# A Nanobody Facing a Helical, Acid-Edged Site on an Rsd/AlgQ Family Protein

The target is an Rsd/AlgQ family anti-sigma factor from Pseudomonadota, a family whose members bind the principal sigma factor of RNA polymerase. The binder is a nanobody, a single antibody domain that recognizes its partner mainly through three loops, CDR1, CDR2 and CDR3. All structures and effects described here were computed, not measured.

Target sequence: MPHRDPQQQFNAVEELLTRWLKERRELLGKYTEIAVGMDGMLDQEALDLRQRALCQQLVDYVSSGHFEVYLELFEEAESFADGSNVVAAKLMPAIVDTTEIIMAYEEKYTSQDSDKAKVKRDLSSLGEVLESRFLLEDRLIAGLHNSHRRQQS

Starting nanobody sequence: QVQLQESGGGLVQAGGSLRLSCAVSGSDYIILLSGWYRQAPGKQREFVASITRRGRKFYRDSVKGRFTISRDNAKNTVYLQMNSLKPEDTAVYYCNAMAWFLDPYDDFGAYWGQGTQVTVSS

Computed backbone of the complex, before any changes:
């Protein structure tokens, strides 16, 4: 891949993070709509629509994370050549492990053949996994990106 | 250290097919993620497709249904089958692997091939 100037790399990552973290907020909104709707007596058709929307956002968020954001964060840390990429070695395996759980939920709730009787349990488990993942991602951002922010330039 | 070598690029008519290969070599590593990216002249690098260690696949929306990523663990090779190619798919395609080393010094790296040109004529 072409080499990038470190400041140019940093600025590109700032824009990417802004869009990606907006996707995270939208994801949490869709998660909440289902959780509230289950308590609010949503019918099955309305629940199915919300599940499809949530699952699409899960795929979008996870894909952007794995294949744009984490890679760009790692490349930024490499461009500063200060050893900050060691943070990635500690966090990335755990982040990748949460992907398998998240995508198992997506596969179940977009499949016509799946038994969906345990939606409350599955949603609760998804919420716990998302919270864990967001914490790990925030540590990744802090270590690989925020440490290189130039003050008031 | 991980080394990647792409092959399979070339010139093809719109509607045609190509299969890209990415041979992965090295020692003492675990591949967490493998994938394909592409870059057209004057454009930013963009994600195309990827496969996780457990085989879960991800695709850019514009290639879903046309491209298929796969992996042969015995050959340490990742493939991208590209069908129904369009002129918009013209780019240099890069293989990428994100690898973790289990050495006592735990290390993580992103590794790239040199790229293979795919040109789709109308």
């Amino acid at each position: 891949m072409p080499h990038r100037d470190p400041q140019q790399q940093f600025n590109a990552v700032e824009e990417l993070l802004t869009r990606w973290l907006k996707e995270r907020r939208e994801l949490l909104g869709k998660y909440t709509e289902i959780a509230v709707g289950m308590d609010g007596m949503l019918d099955q058709e309305a629940l199915d629509l919300r599940q499809r929307a949530l699952c699409q956002q899960l795929v979008d968020y996870v894909s952007s994370g794995h294949f744009e954001v984490y890679l760009e964060l790692f490349e930024e840390a490499e461009s500063f050549a200060d050893g900050s990429n060691v943070v990635a070695a500690k966090l990335m395996p755990a982040i990748v492990d949460t992907t398998e759980i998240i995508m198992a939920y997506e596969e179940k709730y977009t499949s016509q053949d799946s038994d969906k009787a345990k939606v409350k349990r599955d949603l609760s488990s998804l919420g716990e996994v998302l919270e864990s993942r967001f914490l790990l991602e925030d540590r990744l951002i802090a270590g690989l990106h925020n440490s290189h922010r130039r003050q008031q330039s | 250290q991980v080394q990647l070598q792409e092959s399979g690029g070339g010139l093809v008519q719109a509607g045609g097919s190509l299969r890209l290969s990415c041979a992965v070599s090295g020692s003492d590593y675990i591949i967490l993620l493998s994938g394909w990216y592409r870059q057209a002249p004057g454009k930013q690098r963009e994600f195309v497709a990827s496969i996780t260690r457990r085989g879960r696949k991800f695709y850019r929306d514009s290639v879903k249904g046309r491209f298929t990523i796969s992996r042969d663990n015995a050959k340490n090779t990742v493939y991208l089958q590209m069908n129904s190619l369009k002129p918009e798919d013209t780019a240099v395609y890069y293989c990428n692997a994100m690898a973790w080393f289990l050495d006592p010094y735990d290390d993580f790296g992103a590794y790239w091939g040199q790229g293979t040109q795919v040109t789709v004529s109308s």

Residues are numbered sequentially along each chain. The chosen site lies almost entirely on helices and poses a mixed chemical problem. Phe67, Leu71, Phe74, Met92, Pro93, Val96 and Met103 of the target offer a greasy surface that rewards apolar, well-fitted side chains. Among and around them sit acids, including Glu72, Glu75, Glu100 and Glu107, which favor positive charge and penalize negative charge. A binder must bury the first group without neglecting the second.

The starting nanobody served as the first reference. Its model gave no reliable placement on the target, so no contacts could be assigned to its residues.

## S50T + A110H

Ser50 sits in CDR2 and Ala110 near the end of CDR3. This variant gave the first an extra methyl group and replaced the second, a very small residue, with a larger polar ring. Neither original residue had a dependable contact. The pair was predicted to impair binding, and the reference was kept. The variant had no reliable placement either, so the contacts cannot explain the result or divide it between the changes.

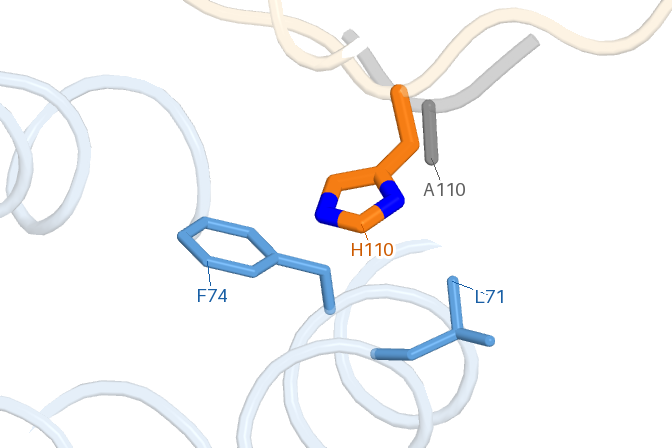
Close-up of A110H, with the old side chain in gray, the new one in orange and the target's Leu71 and Phe74 in blue. Dashes in these pictures mark polar contacts in a single prediction; the text counts only contacts that most of the models share.

## F58V

Phe58, in CDR2, is a large aromatic residue; valine is apolar too, but smaller and not aromatic. What Phe58 touched in the reference was uncertain. The change was predicted to impair binding and was not carried forward. With no trustworthy pose for Val58, the loss of aromatic surface is only a plausible reason.

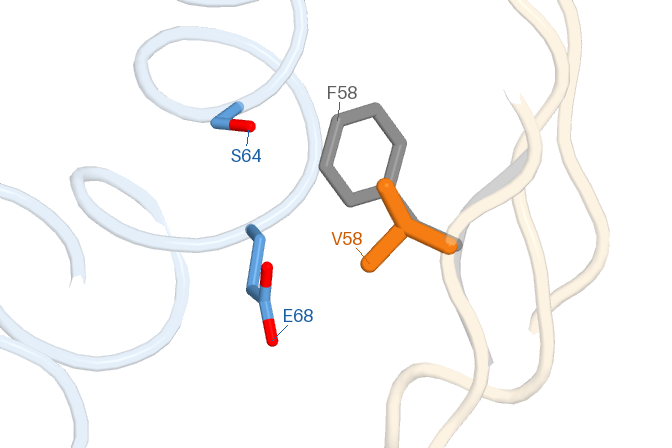
Close-up of F58V, with the old binder laid onto the new pose and the target's Ser64 and Glu68 shown.

## F58N + W100F

Here Phe58 became asparagine, small and polar, while Trp100 in CDR3 became phenylalanine, a smaller aromatic residue. The reference model assigned neither a firm partner. Binding was predicted to be impaired, and the reference stood. Both changes removed aromatic surface, which may matter at a greasy site, but the model placed neither new residue reliably and the two effects cannot be separated.

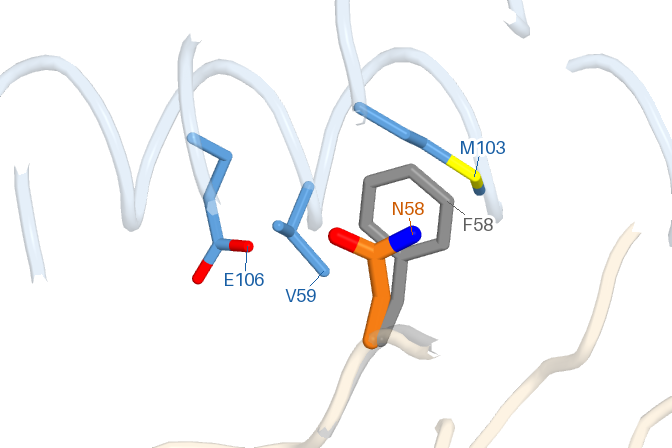
Close-up of F58N, with the old binder laid onto the new pose and the target's Val59, Met103 and Glu106 shown.

## N96L

Asn96 lies at the start of CDR3. Leucine is of similar size but exchanges a polar side chain for an apolar one. No contact of Asn96 with the target could be assigned. Although the site is rich in apolar residues, the variant was predicted to impair binding, and Asn96 was retained. Leu96 had no dependable contact either, so the cause remains open.

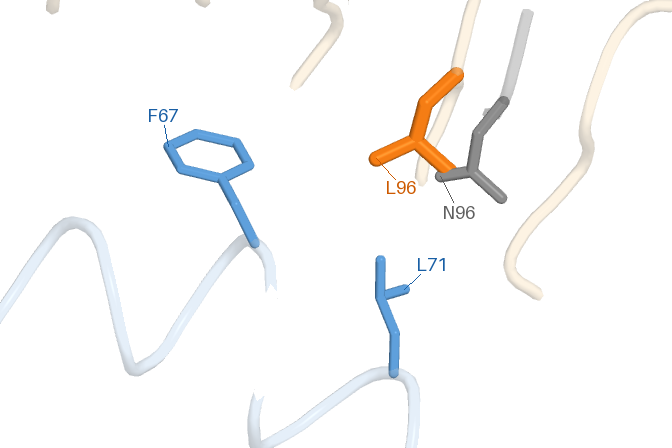
Close-up of N96L, with the target's Phe67 and Leu71 shown.

## R56Y + D107E

Arg56 in CDR2 gave up its positive charge for a tyrosine ring, while Asp107 in CDR3 became glutamate, which keeps the negative charge on a longer side chain. Neither had an established partner on the target. Predicted binding was essentially unchanged, and the reference was retained. Without a reliable pose, it is unclear whether both changes were neutral or whether they offset each other.

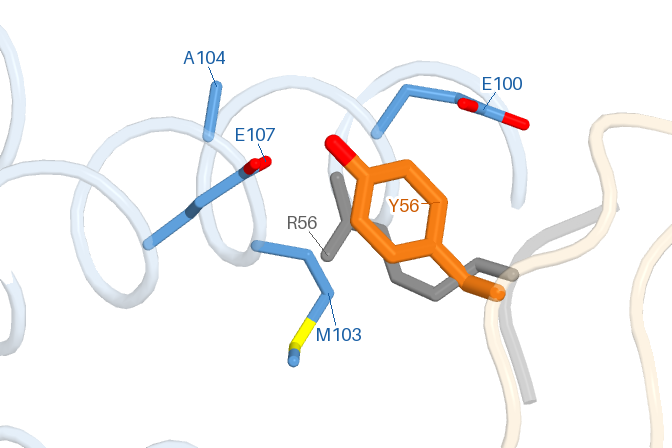
Close-up of R56Y, with the target's Glu100, Met103, Ala104 and Glu107 shown.

## L32R

Leu32 is an apolar residue in CDR1, and this variant put a long, positively charged side chain in its place. The contacts of Leu32 were unresolved. The change was predicted to impair binding, so leucine stayed. Arg32 was not reliably placed, but a charge that had to settle against apolar target residues would be costly.

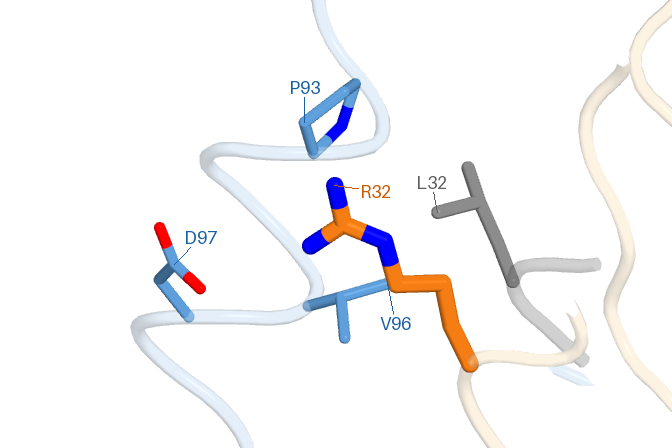
Close-up of L32R, with the target's Pro93, Val96 and Asp97 shown.

## L33E + R56D

Leu33, next along CDR1, became glutamate, and Arg56 became aspartate. The variant thus gained two negative charges and lost a positive one. The old residues had no dependable contacts. Binding was predicted to be impaired, and neither change was kept. Repulsion from the acidic target residues is a reasonable inference, though the pose was too uncertain to confirm it or to apportion the effect.

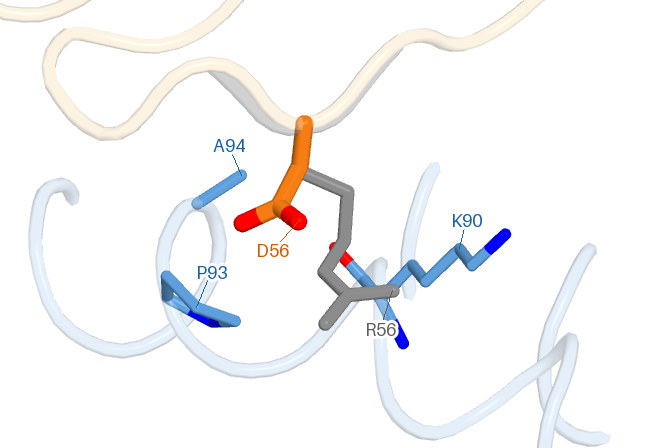
Close-up of R56D, with the old binder laid onto the new pose and the target's Lys90, Pro93 and Ala94 shown.

## R54T + F108L

Arg54 in CDR2 was replaced by threonine, which is shorter and uncharged, and Phe108 in CDR3 by leucine, which is apolar but not aromatic. Neither original side chain had an assignable contact. The variant was predicted to impair binding, and the reference remained in place. Lost positive charge, lost aromatic surface or both could be responsible; no reliable contacts distinguish them.

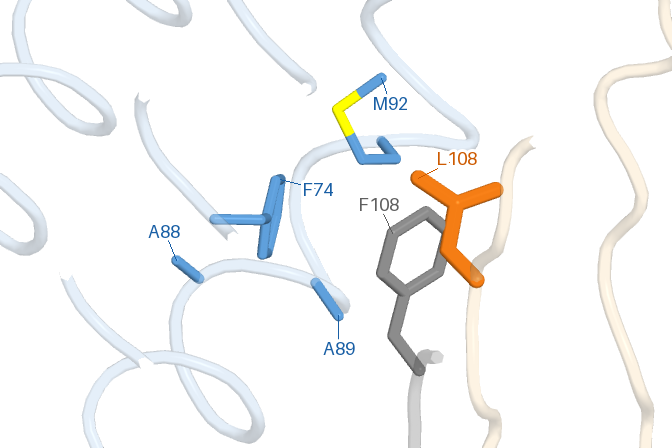
Close-up of F108L, with the target's Phe74, Ala88, Ala89 and Met92 shown.

## L32M + L33H

Two neighboring CDR1 leucines changed together: Leu32 to methionine, which is flexible and still apolar, and Leu33 to histidine, a polar aromatic residue. Neither leucine had a dependable contact. The pair was predicted to improve binding by a large margin and became the new reference. The model now placed Met32 against the target's His66, Met92 and Val96, and His33 against Phe67. An apolar residue beside an aromatic one appears to suit this surface, but the gain belongs to the pair.

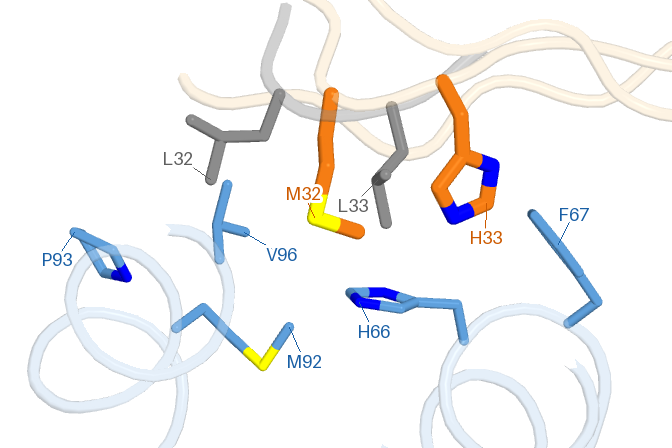
Close-up of L32M and L33H, with the target's His66, Phe67, Met92, Pro93 and Val96 shown.

## W100R

In the new reference, Trp100 of CDR3 packed against the target's Pro93. Arginine replaced its broad aromatic surface with a flexible, charged chain. The variant was predicted to impair binding, and tryptophan was kept. Arg100 still lay against Pro93, so contact alone was not enough; a charged group is probably a poorer match than an aromatic ring for this apolar partner.

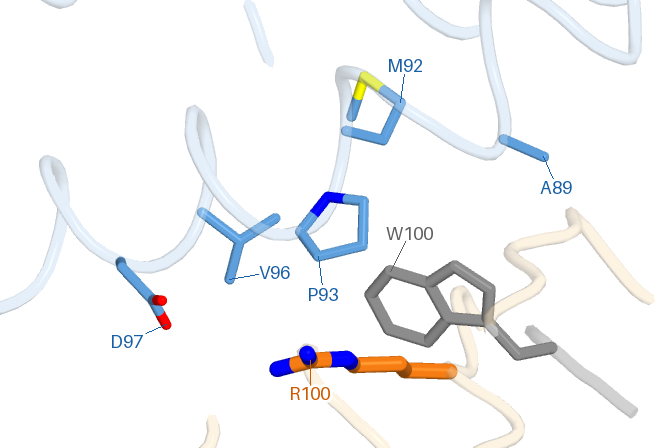
Close-up of W100R, with the target's Ala89, Met92, Pro93, Val96 and Asp97 shown.

## F101L

Phe101, beside Trp100 in CDR3, had no lasting contact with the target. Leucine kept the position apolar but removed the ring. This single change was predicted to improve binding and was carried into the reference. Leu101 did not touch the target steadily either. The benefit may be indirect, through the loop itself, but the contacts do not show how.

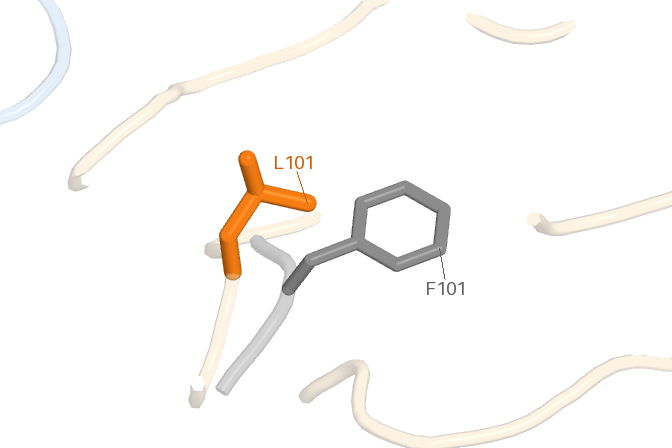
Close-up of F101L, where no target residue lies near enough to be drawn.

## R56Y

The arginine-to-tyrosine change at position 56 was now made alone. In this reference, Arg56 packed against the target's Met103. The variant was predicted to impair binding severely, and arginine stayed. Tyr56 also packed on Met103, while His33 gained a contact with His66 and Phe58 one with Val59. Since packing was not lost, the missing positive charge, close to Glu100 and Glu107, is the likelier reason.

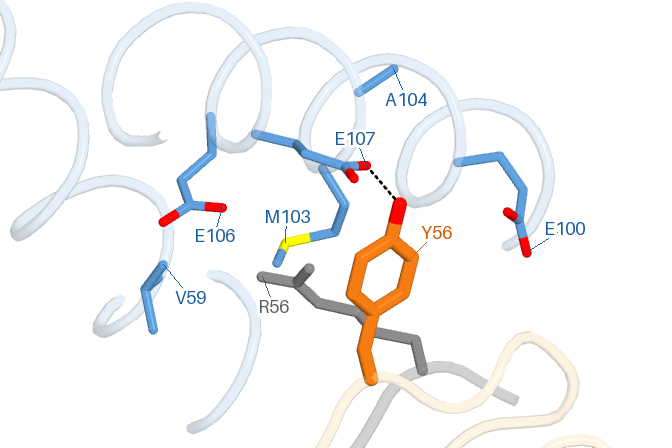
Close-up of R56Y, with the target's Val59, Glu100, Met103, Ala104, Glu106 and Glu107 shown.

## M32L + T52F

Met32 returned to the leucine of the starting design, and Thr52 in CDR2, small and polar, became phenylalanine. In the current reference neither old residue held a steady contact with the target. The pair was predicted to improve binding and formed the next reference. Leu32 packed on the target's Met92 and Val96, and Phe52 on His66, Phe67 and Val96, while Phe58 lost its contact with Ser63. The added apolar surface probably helped, with the share of each change unresolved.

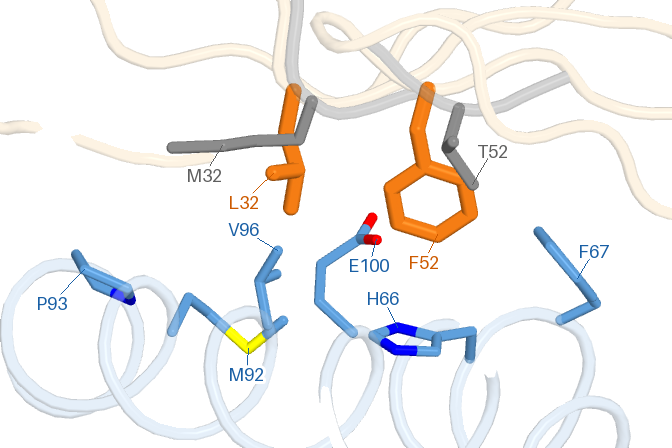
Close-up of T52F and M32L, with the target's His66, Phe67, Met92, Pro93, Val96 and Glu100 shown.

## F52N

This variant tested position 52 by itself, replacing Phe52, which packed on the target's His66, Phe67 and Val96, with small, polar asparagine. Binding was predicted to be strongly impaired, and phenylalanine was retained. The model no longer placed the binder reliably. Loss of a large apolar ring from a greasy part of the site fits this result.

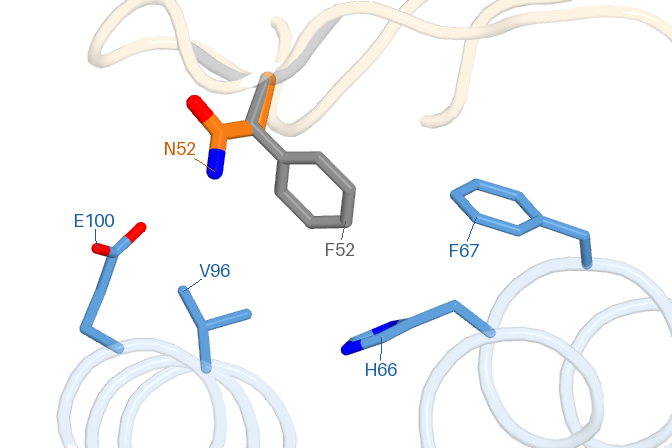
Close-up of F52N, with the variant laid onto the earlier design's pose and the target's His66, Phe67, Val96 and Glu100 shown.

## D106E

Asp106 in CDR3 made only a marginal contact with the target's Ala89. Glutamate preserved its charge and added length. Predicted binding stayed about level, and the reference was not replaced. Glu106 grazed Val86 as well as Ala89, but Trp100 lost its packing on Ala89. The small gain and the loss may have balanced.

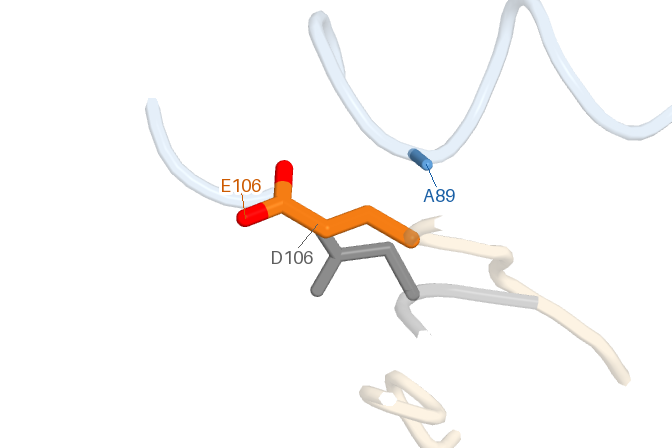
Close-up of D106E, with the target's Ala89 shown.

## H33I + F58V

His33 packed on the target's Phe67, and Phe58 on Val62, Phe67 and Met103. The variant replaced both with branched, apolar, non-aromatic residues. It was predicted to impair binding greatly, and both aromatic residues were kept. Reliable placement disappeared. Loss of aromatic surface facing Phe67 is a likely contributor, although the pair does not reveal which change cost more.

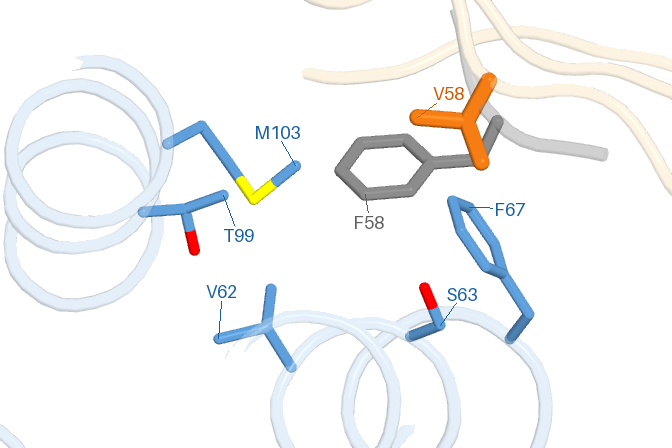
Close-up of F58V, with the target's Val62, Ser63, Phe67, Thr99 and Met103 shown.

## S50Y

Ser50, small and polar, packed against the target's Phe67. Tyrosine offered a much larger aromatic side chain at the same position. The change was predicted to be strongly detrimental to binding, and serine stayed. Tyr50 still packed on Phe67, but His33 and Tyr37 lost their contacts with that residue, and Trp100 lost Ala89. The added bulk probably displaced better-placed neighbors.

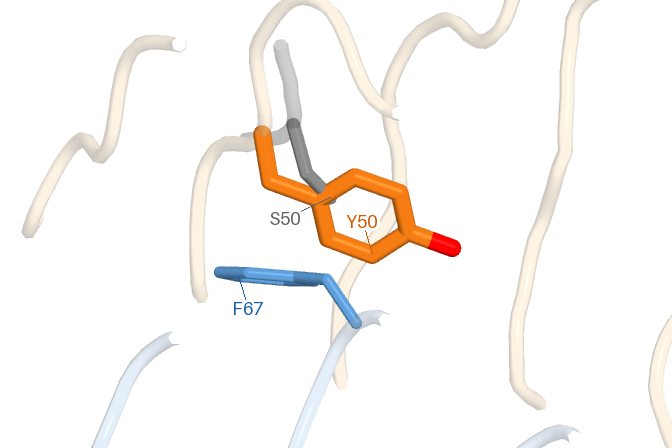
Close-up of S50Y, with the target's Phe67 shown.

## H33L + D106Y

The last variant changed His33, which packed on the target's Phe67, to leucine, and Asp106, which lightly touched Ala89, to tyrosine. It was predicted to impair binding markedly, leaving the reference unchanged. Leu33 still packed on Phe67, and Tyr106 packed on Ala89. Lost contact therefore does not explain the result; the altered polarity at both positions may, but their effects remain joined.

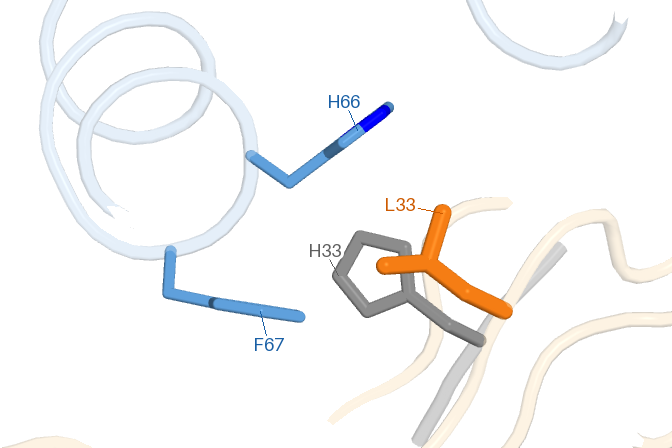
Close-up of H33L, with the target's His66 and Phe67 shown.

## The final design

The best design overall was the reference set by M32L + T52F. Relative to the start it carries L33H, T52F and F101L, with leucine again at position 32. It was predicted to bind far better than the starting nanobody, and its modelled interface is confident.

Final nanobody sequence: QVQLQESGGGLVQAGGSLRLSCAVSGSDYIILHSGWYRQAPGKQREFVASIFRRGRKFYRDSVKGRFTISRDNAKNTVYLQMNSLKPEDTAVYYCNAMAWLLDPYDDFGAYWGQGTQVTVSS

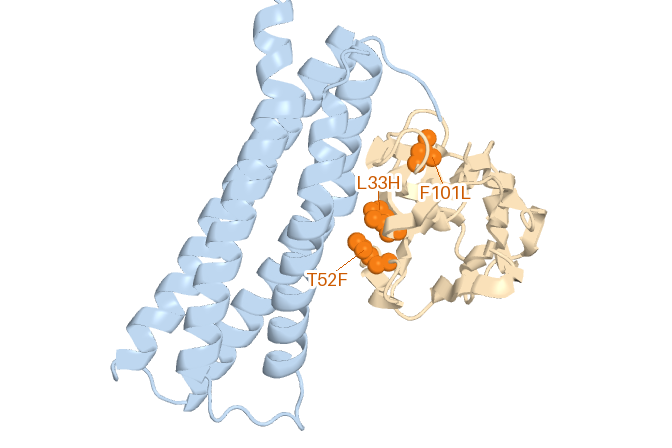
The whole final complex, with the target in pale blue, the binder in pale orange and the side chains that differ from the start as orange spheres.

## What this target wants from a binder

The predictions favor a greasy center built around the target's Phe67. Binder residues His33, Ser50, Phe52 and Phe58 all pack there, joined by framework residues Tyr37 and Phe47. Position 52 wants a large aromatic side chain: asparagine in its place was strongly unfavorable. Position 58 also favors phenylalanine over valine. Position 50 should stay small, since tyrosine there cost neighboring contacts. Histidine looks best at position 33, though every test of it was paired with another change.

Nearby, Leu32 meets Met92 and Val96, where an apolar side chain suits and arginine does not. Trp100 packs on Ala89 and Pro93, and its side chain hydrogen-bonds to the backbone of Ala89; arginine was a poorer substitute. Phe108 covers Phe74, Ala89 and Met92, but its only test was a paired one.

The acids call for positive charge. Arg56 forms salt bridges with Glu100 and Glu107 while packing on Met103, and tyrosine could not replace it once the pose was established. Framework Arg45 pairs with Glu72 and Glu75, and Trp112 hydrogen-bonds to Glu75; neither binder residue was varied, so their importance is inferred from the model alone.

What to avoid, then, is polar or charged replacement of the greasy contacts, excess bulk at position 50, and loss of positive charge at position 56. Position 101 adds a caution: leucine was favored there without touching the target, so a contact map does not capture everything that matters.